A tyrosine, the only one in its chain, stands out from a helix of the target, a carrier domain-containing protein from Paracoccaceae. The binder is a 123-residue nanobody.

Target sequence: MNVRPAVIAALDKTSGLLDRPSLASLALSGGDFDLSELDIDSLATYEIIMQLEDEFGIDLPPASIASTTTLCDLVDVVARAVQAKP

Starting nanobody: QVQLQESGGGLVQAGGSLRLSCAASERISSGASMGWFRQAPGREREFLAQILWIGGRTYYAESVKDRTTISRDNAKNTVYLEMNNLNADDTGIYFCAAFVLDWSKKNGAEDYWGQGTQVTVSS

Structure prediction before any mutation:
């Protein structure tokens, strides 16, 4: 399952990722960037995580994603959690 | 600076129950979570449970989820851990932790840890 499009959509919904030309180009071309380049504070960070949990029916405990700093890190964490579903 | 203080540790009989609490020295951010970890002698620190401060969504390690409950009291800035049916493998130091995920930060998270409380399960 390719979760990357859903992760990009969740980031875009809160941060306007796809309205930012250089980051949108990286996102849509399979590239990577540091999530700190988005204007996402702590509350928004948790809202995005909960959105992904609800969308895929997965758990993403904050402790397990504490070292997530890039788009690819987030995609990888979500992908692993989806693959671990029964 | 948030300081976390665990209490409720000590000696417990096998088959018994553990009830820990962890008080934060000041109000926890609405974008934070709190949780419990433990470390047995000679082993890596192990995740047990976590709860989001807003909304109260809970998370449990698969190995303990059937006998463990995490809860919170927002008014007291306190998180609780209850674990039943204890055995010798539950012996260790139990740590309270708070995590603030914040992708606006380069490292993505800040974490705060208590000093830990010893729990010893006798048979």
């Amino acid at each position: 399952m390719n979760v990357r499009p859903a992760v990009i959509a969740a980031l875009d919904k809160t941060s306007g990722l796809l309205d930012r030309p250089s980051l949108a180009s990286l996102a849509l071309s399979g590239g990577d960037f540091d999530l700190s380049e988005l204007d996402i504070d702590s509350l928004a960070t948790y809202e995005i995580i909960m959105q992904l949990e609800d969308e895929f029916g997965i758990d993403l405990p904050p402790a397990s994603i504490a070292s997530t700093t890039t788009l690819c890190d987030l995609v990888d964490v979500v992908a692993r959690a989806v693959q671990a579903k029964p | 600076q948030v300081q976390l203080q665990e209490s409720g540790g000590g000696l417990v009989q096998a088959g018994g129950s553990l009830r820990l609490s962890c008080a934060a020295s000041e109000r926890i951010s609405s974008g934070a979570s709190m949780g419990w970890f433990r470390q047995a002698p000679g082993r890596e620190r192990e995740f047990l449970a976590q709860i989001l401060w807003i909304g109260g969504r809970t998370y449990y390690a698969e190995s303990v989820k059937d006998r463990t409950t995490i809860s919170r009291d927002n008014a007291k800035n306190t998180v609780y851990l209850e674990m039943n049916n204890l055995n010798a493998d539950d012996t260790g130091i139990y740590f309270c932790a708070a995590f603030v995920l914040d992708w606006s930060k380069k490292n993505g998270a800040e974490d705060y840890w208590g000093q830990g409380t010893q729990v010893t399960v006798s048979s």

Nothing here is measured in a lab: all structures and outcomes are computed predictions. Numbering runs sequentially along each chain, not by an antibody scheme. Each mutant is built on, and compared with, the current lead, initially the starting nanobody. Edited residues always belong to the binder, and the residues they touch to the target.

We begin in CDR2 with L52N and Y59F. L52 lies against the target's Y46 (that lone tyrosine), M50 and P62, while Y59 hydrogen-bonds to E53 and rests along the target's D59 to P62. The predicted effect is strongly negative, and no reliable pose emerges. Putting an amide on a greasy patch and removing a bonding hydroxyl could both contribute.

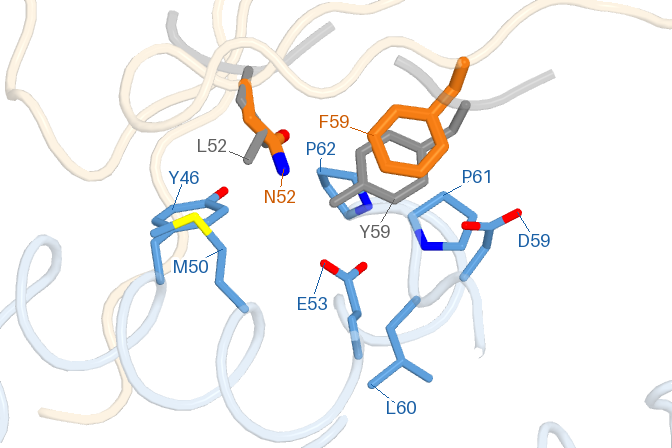
L52N and Y59F near target Y46, M50, E53 and D59 to P62, with old side chains gray, new ones orange and target residues blue. In every panel, a dashed line is a polar contact in that particular model; the description keeps to bonds found in a majority of the models.

S30D alters a CDR1 serine with no consistent target contact. The prediction is essentially unchanged. The aspartate only grazes L43, probably too peripheral to matter, and the edit is not kept.

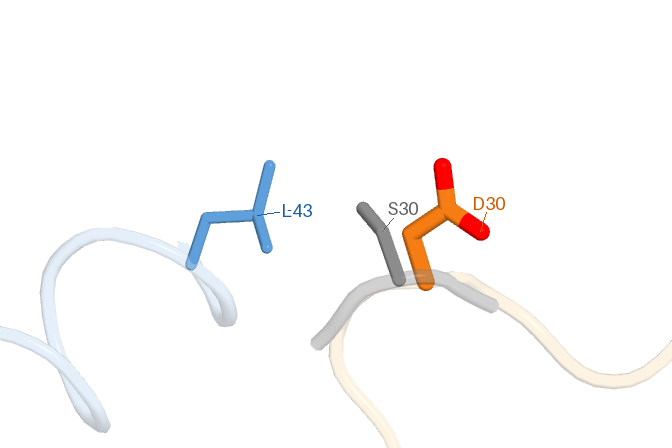
S30D beside target L43.

The next mutant pairs S30D with F99L in CDR3, where F99 touches A63 and A66 and bonds through its backbone to Y46. The result is a predicted gain, and both edits enter the current lead. Leucine keeps the bond and trades A63 for P62, while binder I54 reaches target L43. Since S30D alone was neutral, F99L probably drives the gain, perhaps by letting the loops settle differently.

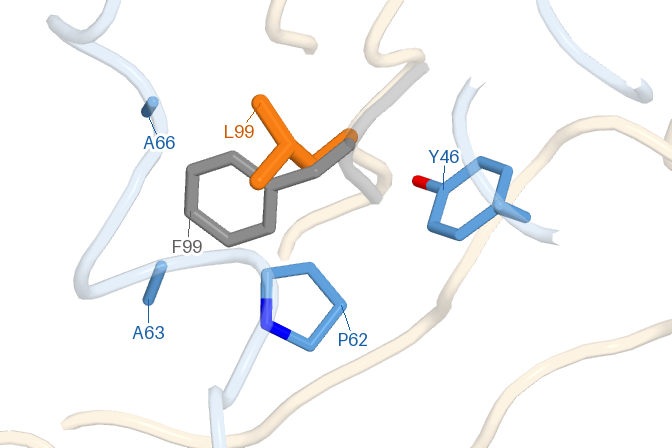
F99L with target Y46, P62, A63 and A66.

L101M and W103Y come next, both in CDR3. L101 touches Y46, P62, I65 and A66, with backbone bonds to S42 and Y46. W103 fills a pocket lined by L35, I40, T45, I48, I49 and L74, and hydrogen-bonds to S36, I40, T45 and T68. The predicted effect is neutral, so the current lead stays. Methionine loses the backbone bonds but keeps the nonpolar contacts and adds T45. Tyrosine gives up I48, I49 and L74 yet still bonds to the same partners. Apparently a smaller aromatic ring can serve, at least alongside methionine.

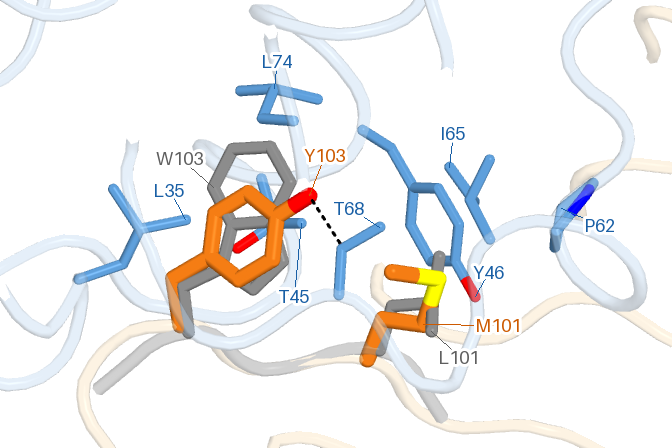
L101M and W103Y among target L35, T45, Y46, P62, I65, T68 and L74.

D102H and W103S replace that tryptophan and the adjacent aspartate, which leans on D41 and S42. A large predicted loss follows. Histidine only brushes I40 and S42, and serine holds no lasting contact. An emptied hydrophobic pocket is the likeliest cause, though histidine may share the blame.

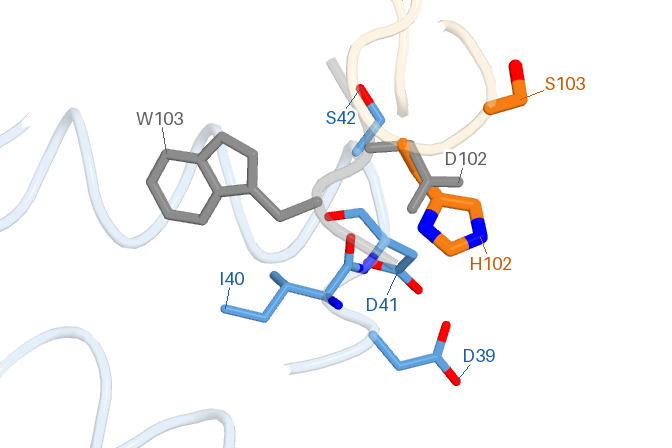
D102H and W103S near target D39 to S42, with the old binder laid onto the new pose.

G31N adds a side chain to a CDR1 glycine whose backbone bonds to S42. The predicted effect is positive, and the edit joins the current lead. Asparagine hydrogen-bonds to S42, nestles against it and Y46, and bonds to Y46 through its backbone. Binder W103 also reaches target I65, although a few contacts elsewhere lapse. A small amide plausibly suits this spot because it can both cover surface and pair with a hydroxyl.

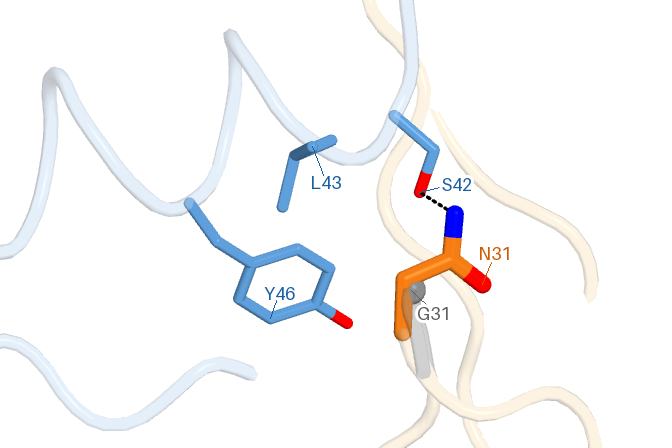
G31N with target S42, L43 and Y46.

Now come S33Y and L52M, at residues that both touch P62, with L52 also meeting Y46. The predicted loss is large. The new tyrosine reaches Y46 and P62, but methionine keeps only Y46, and binder L101 loses its backbone bond to that residue. The bulky ring may crowd its neighbors, a reminder that an added contact need not help.

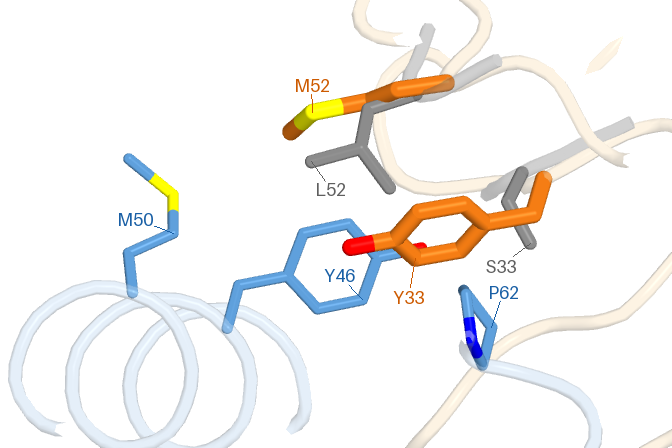
S33Y and L52M with target Y46, M50 and P62.

L101Q and D102G change the leucine that now spans T45, Y46, P62, I65 and A66, and the aspartate resting on S42. The predicted effect is sharply negative, leaving no trustworthy pose. Glutamine would bring a polar group onto a mostly nonpolar surface, and glycine could loosen the loop.

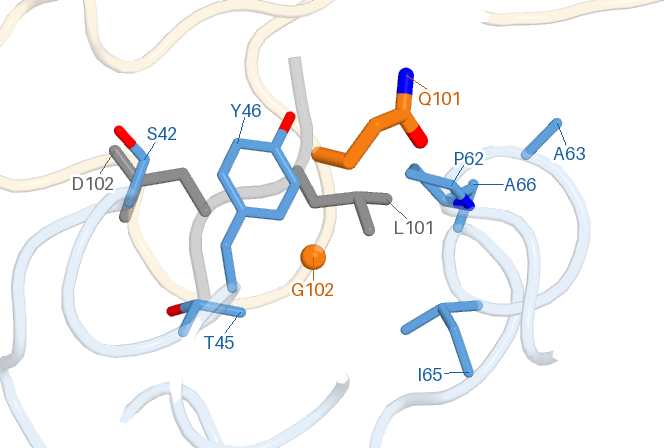
L101Q and D102G with target S42, T45, Y46, P62, A63, I65 and A66.

S104T adds a methyl group to a CDR3 serine that pairs backbone to backbone with I40. This is a predicted loss. Threonine touches D39 instead, and binder W103 loses its own backbone pairing with target S36. Branching close to the main chain probably pushes the two loops out of alignment.

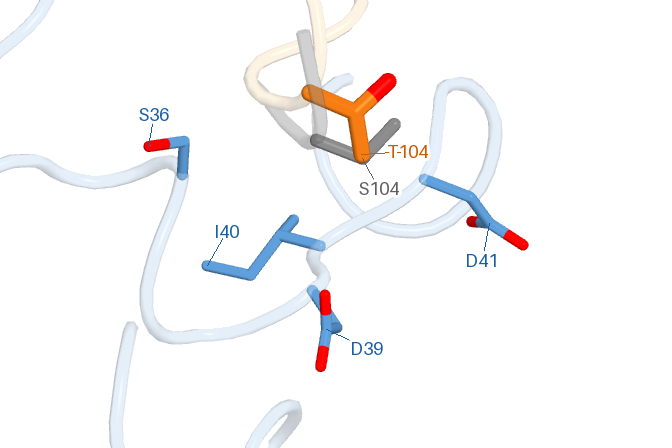
S104T with target S36, D39, I40 and D41.

D102N and W103S revisit the aspartate on S42 and the tryptophan in the pocket. The predicted effect is heavily negative, and the binder finds no dependable placement. With W103S now doing badly beside two different replacements at 102, the missing ring is the leading suspect.

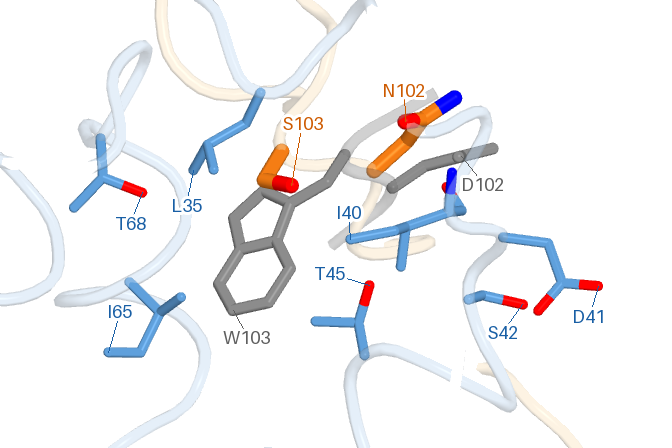
D102N and W103S with target L35, I40, D41, S42, T45, I65 and T68.

Y59H and L101I alter the tyrosine bonded to E53 and the leucine lying between Y46 and I65. The pair brings a steep predicted loss, with no credible pose. Histidine may be too short to reach E53, and isoleucine, though as greasy as leucine, branches nearer the backbone. Either could be responsible.

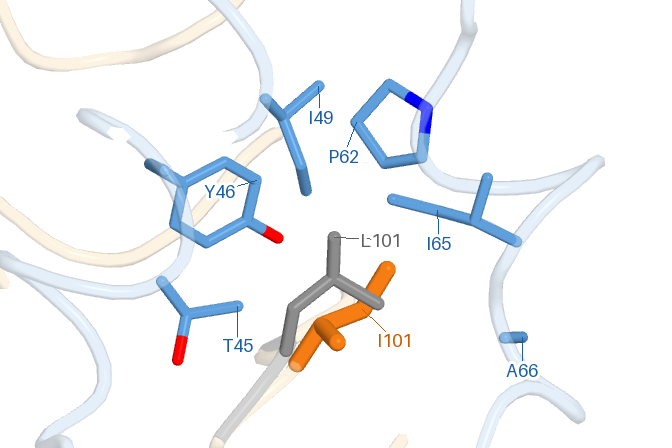
L101I with target T45, Y46, I49, P62, I65 and A66.

I54T and L101F combine an edit at a CDR2 residue currently without stable contact and another at that same leucine. A large loss is predicted, and the pose is unresolved. A rigid ring may not fit where leucine and flexible methionine do, but I54T is not tested separately.

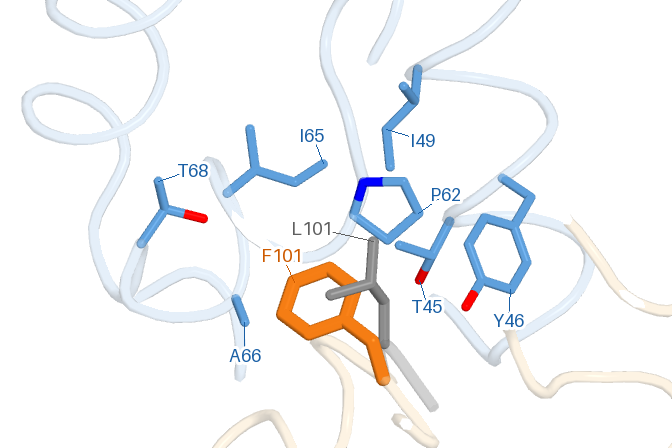
L101F with target T45, Y46, I49, P62, I65, A66 and T68.

R57Y removes a CDR2 arginine that forms a salt bridge with E53, while its companion V100F enlarges a valine that skims S42 and Y46. The predicted effect is strongly negative, and no convincing complex forms. Losing a positive charge beside an acidic patch could explain this, as could added bulk in CDR3.

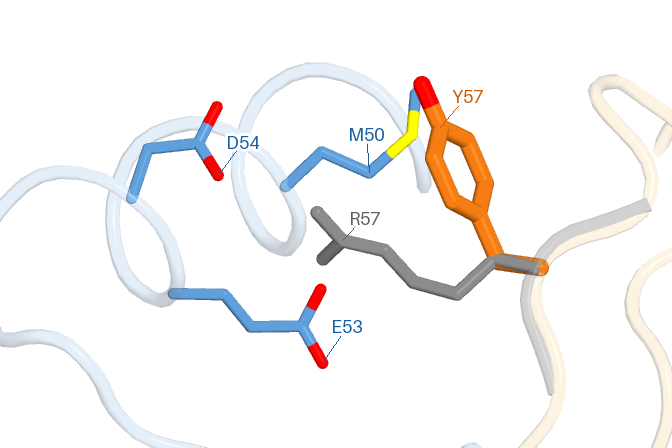
R57Y near target M50, E53 and D54, with the mutant laid onto the earlier design's pose.

L99Y puts a ring where leucine touches P62 and A66 and bonds through its backbone to Y46. The prediction hardly moves, and leucine stays. Tyrosine contacts A63 and A66, as phenylalanine did, but lacks the bond. Aromatic bulk is therefore tolerated, and the contacts do not explain why phenylalanine fared less well earlier.

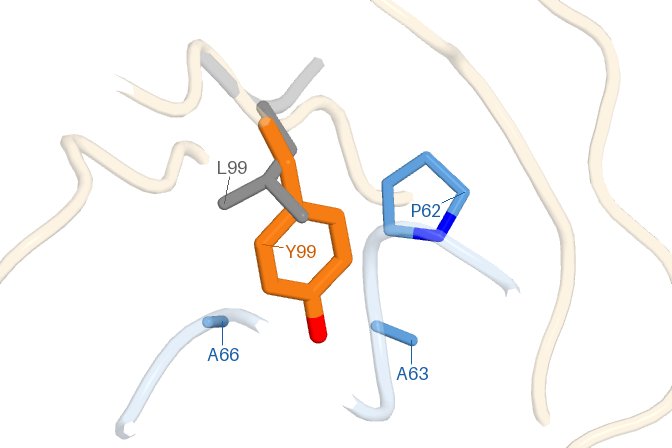
L99Y with target P62, A63 and A66.

N31Y and A109S replace the asparagine on S42 and Y46 and a CDR3 alanine on A66. Neither gain nor loss is predicted, so neither edit is kept. Tyrosine gives up S42 for L43 while holding Y46, and serine adds a hydrogen bond to the backbone of A66. These trades may simply cancel.

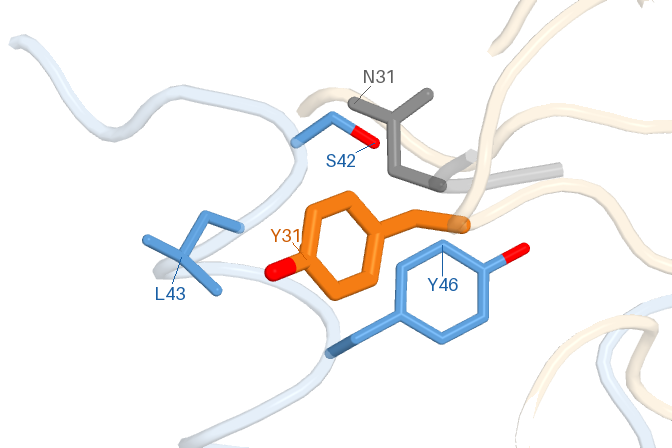
N31Y with target S42, L43 and Y46.

N31G returns that asparagine to glycine, and G108P stiffens CDR3 at a glycine in faint contact with A66, T68 and T69. The predicted effect is positive, and this becomes the current lead. Glycine retains just a backbone bond to S42, proline settles against T69, and binder S33, L52 and I54 regain target Y46, M50 and L43, respectively. This mutant differs only by G108P from the lead before G31N, already surpassed, so proline earns the credit. It may help by holding the loop in its bound shape.

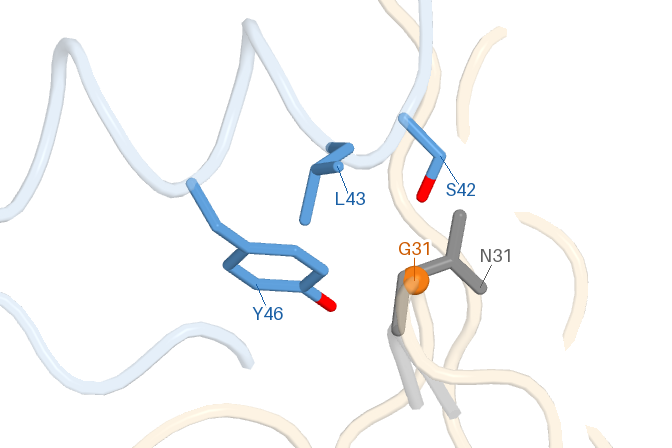
N31G with target S42, L43 and Y46.

L52D and W103L change the leucine on Y46, M50 and P62 and the tryptophan in the pocket. The outcome is a large predicted loss, without a reliable pose. Aspartate would place a charge on a nonpolar patch, and leucine may underfill the pocket, but their shares cannot be separated.

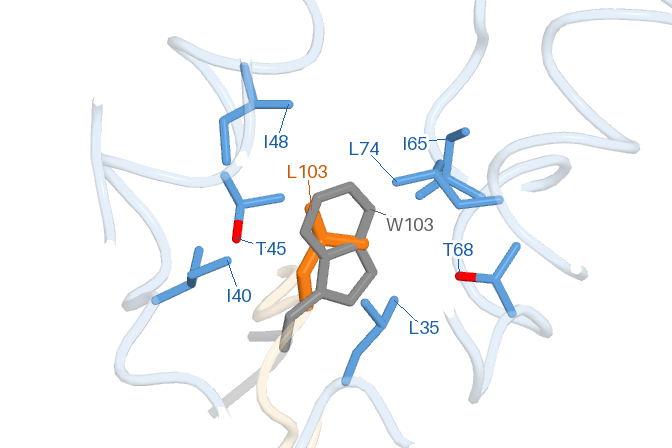
W103L with target L35, I40, T45, I48, I65, T68 and L74.

The best design overall carries S30D, F99L and G108P. It is a large predicted gain over the start, with a confidently modelled interface.

Final nanobody: QVQLQESGGGLVQAGGSLRLSCAASERISDGASMGWFRQAPGREREFLAQILWIGGRTYYAESVKDRTTISRDNAKNTVYLEMNNLNADDTGIYFCAALVLDWSKKNPAEDYWGQGTQVTVSS

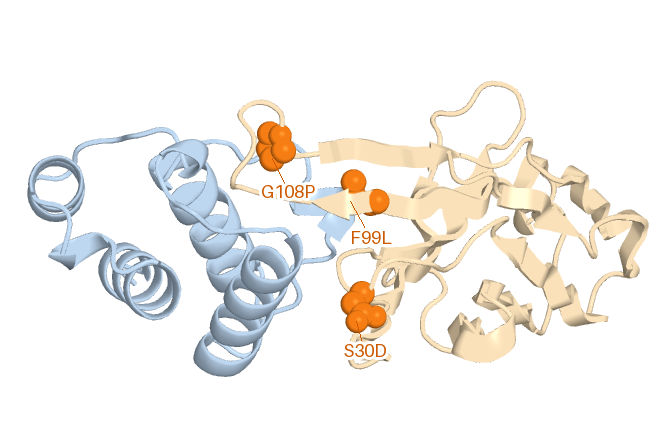
The final complex, with the target pale blue, the binder pale orange and side chains that differ from the start as orange spheres.

The predictions favor an aromatic residue at binder position 103, filling the target pocket around L35, I40, T45 and I49. Tryptophan serves, as does tyrosine when paired with L101M. Position 101 suits leucine or methionine against target Y46 and I65, and serine at 104 preserves the backbone pairing with target I40. In CDR2, they favor keeping leucine at 52 on the target's Y46, M50 and P62 patch, with arginine at 57 and tyrosine at 59 addressing target E53. Around this core, proline at 108 and leucine or tyrosine at 99 are favored. Position 31 accepts several residues, with asparagine beating glycine in their one direct comparison.

The predictions argue against threonine at 104. Less certainly, because these edits came in pairs, they also discourage nonaromatic residues at 103, polar ones at 52, glutamine, isoleucine or phenylalanine at 101, extra bulk at 33 or 100, and giving up the binder's bonds to the target's E53.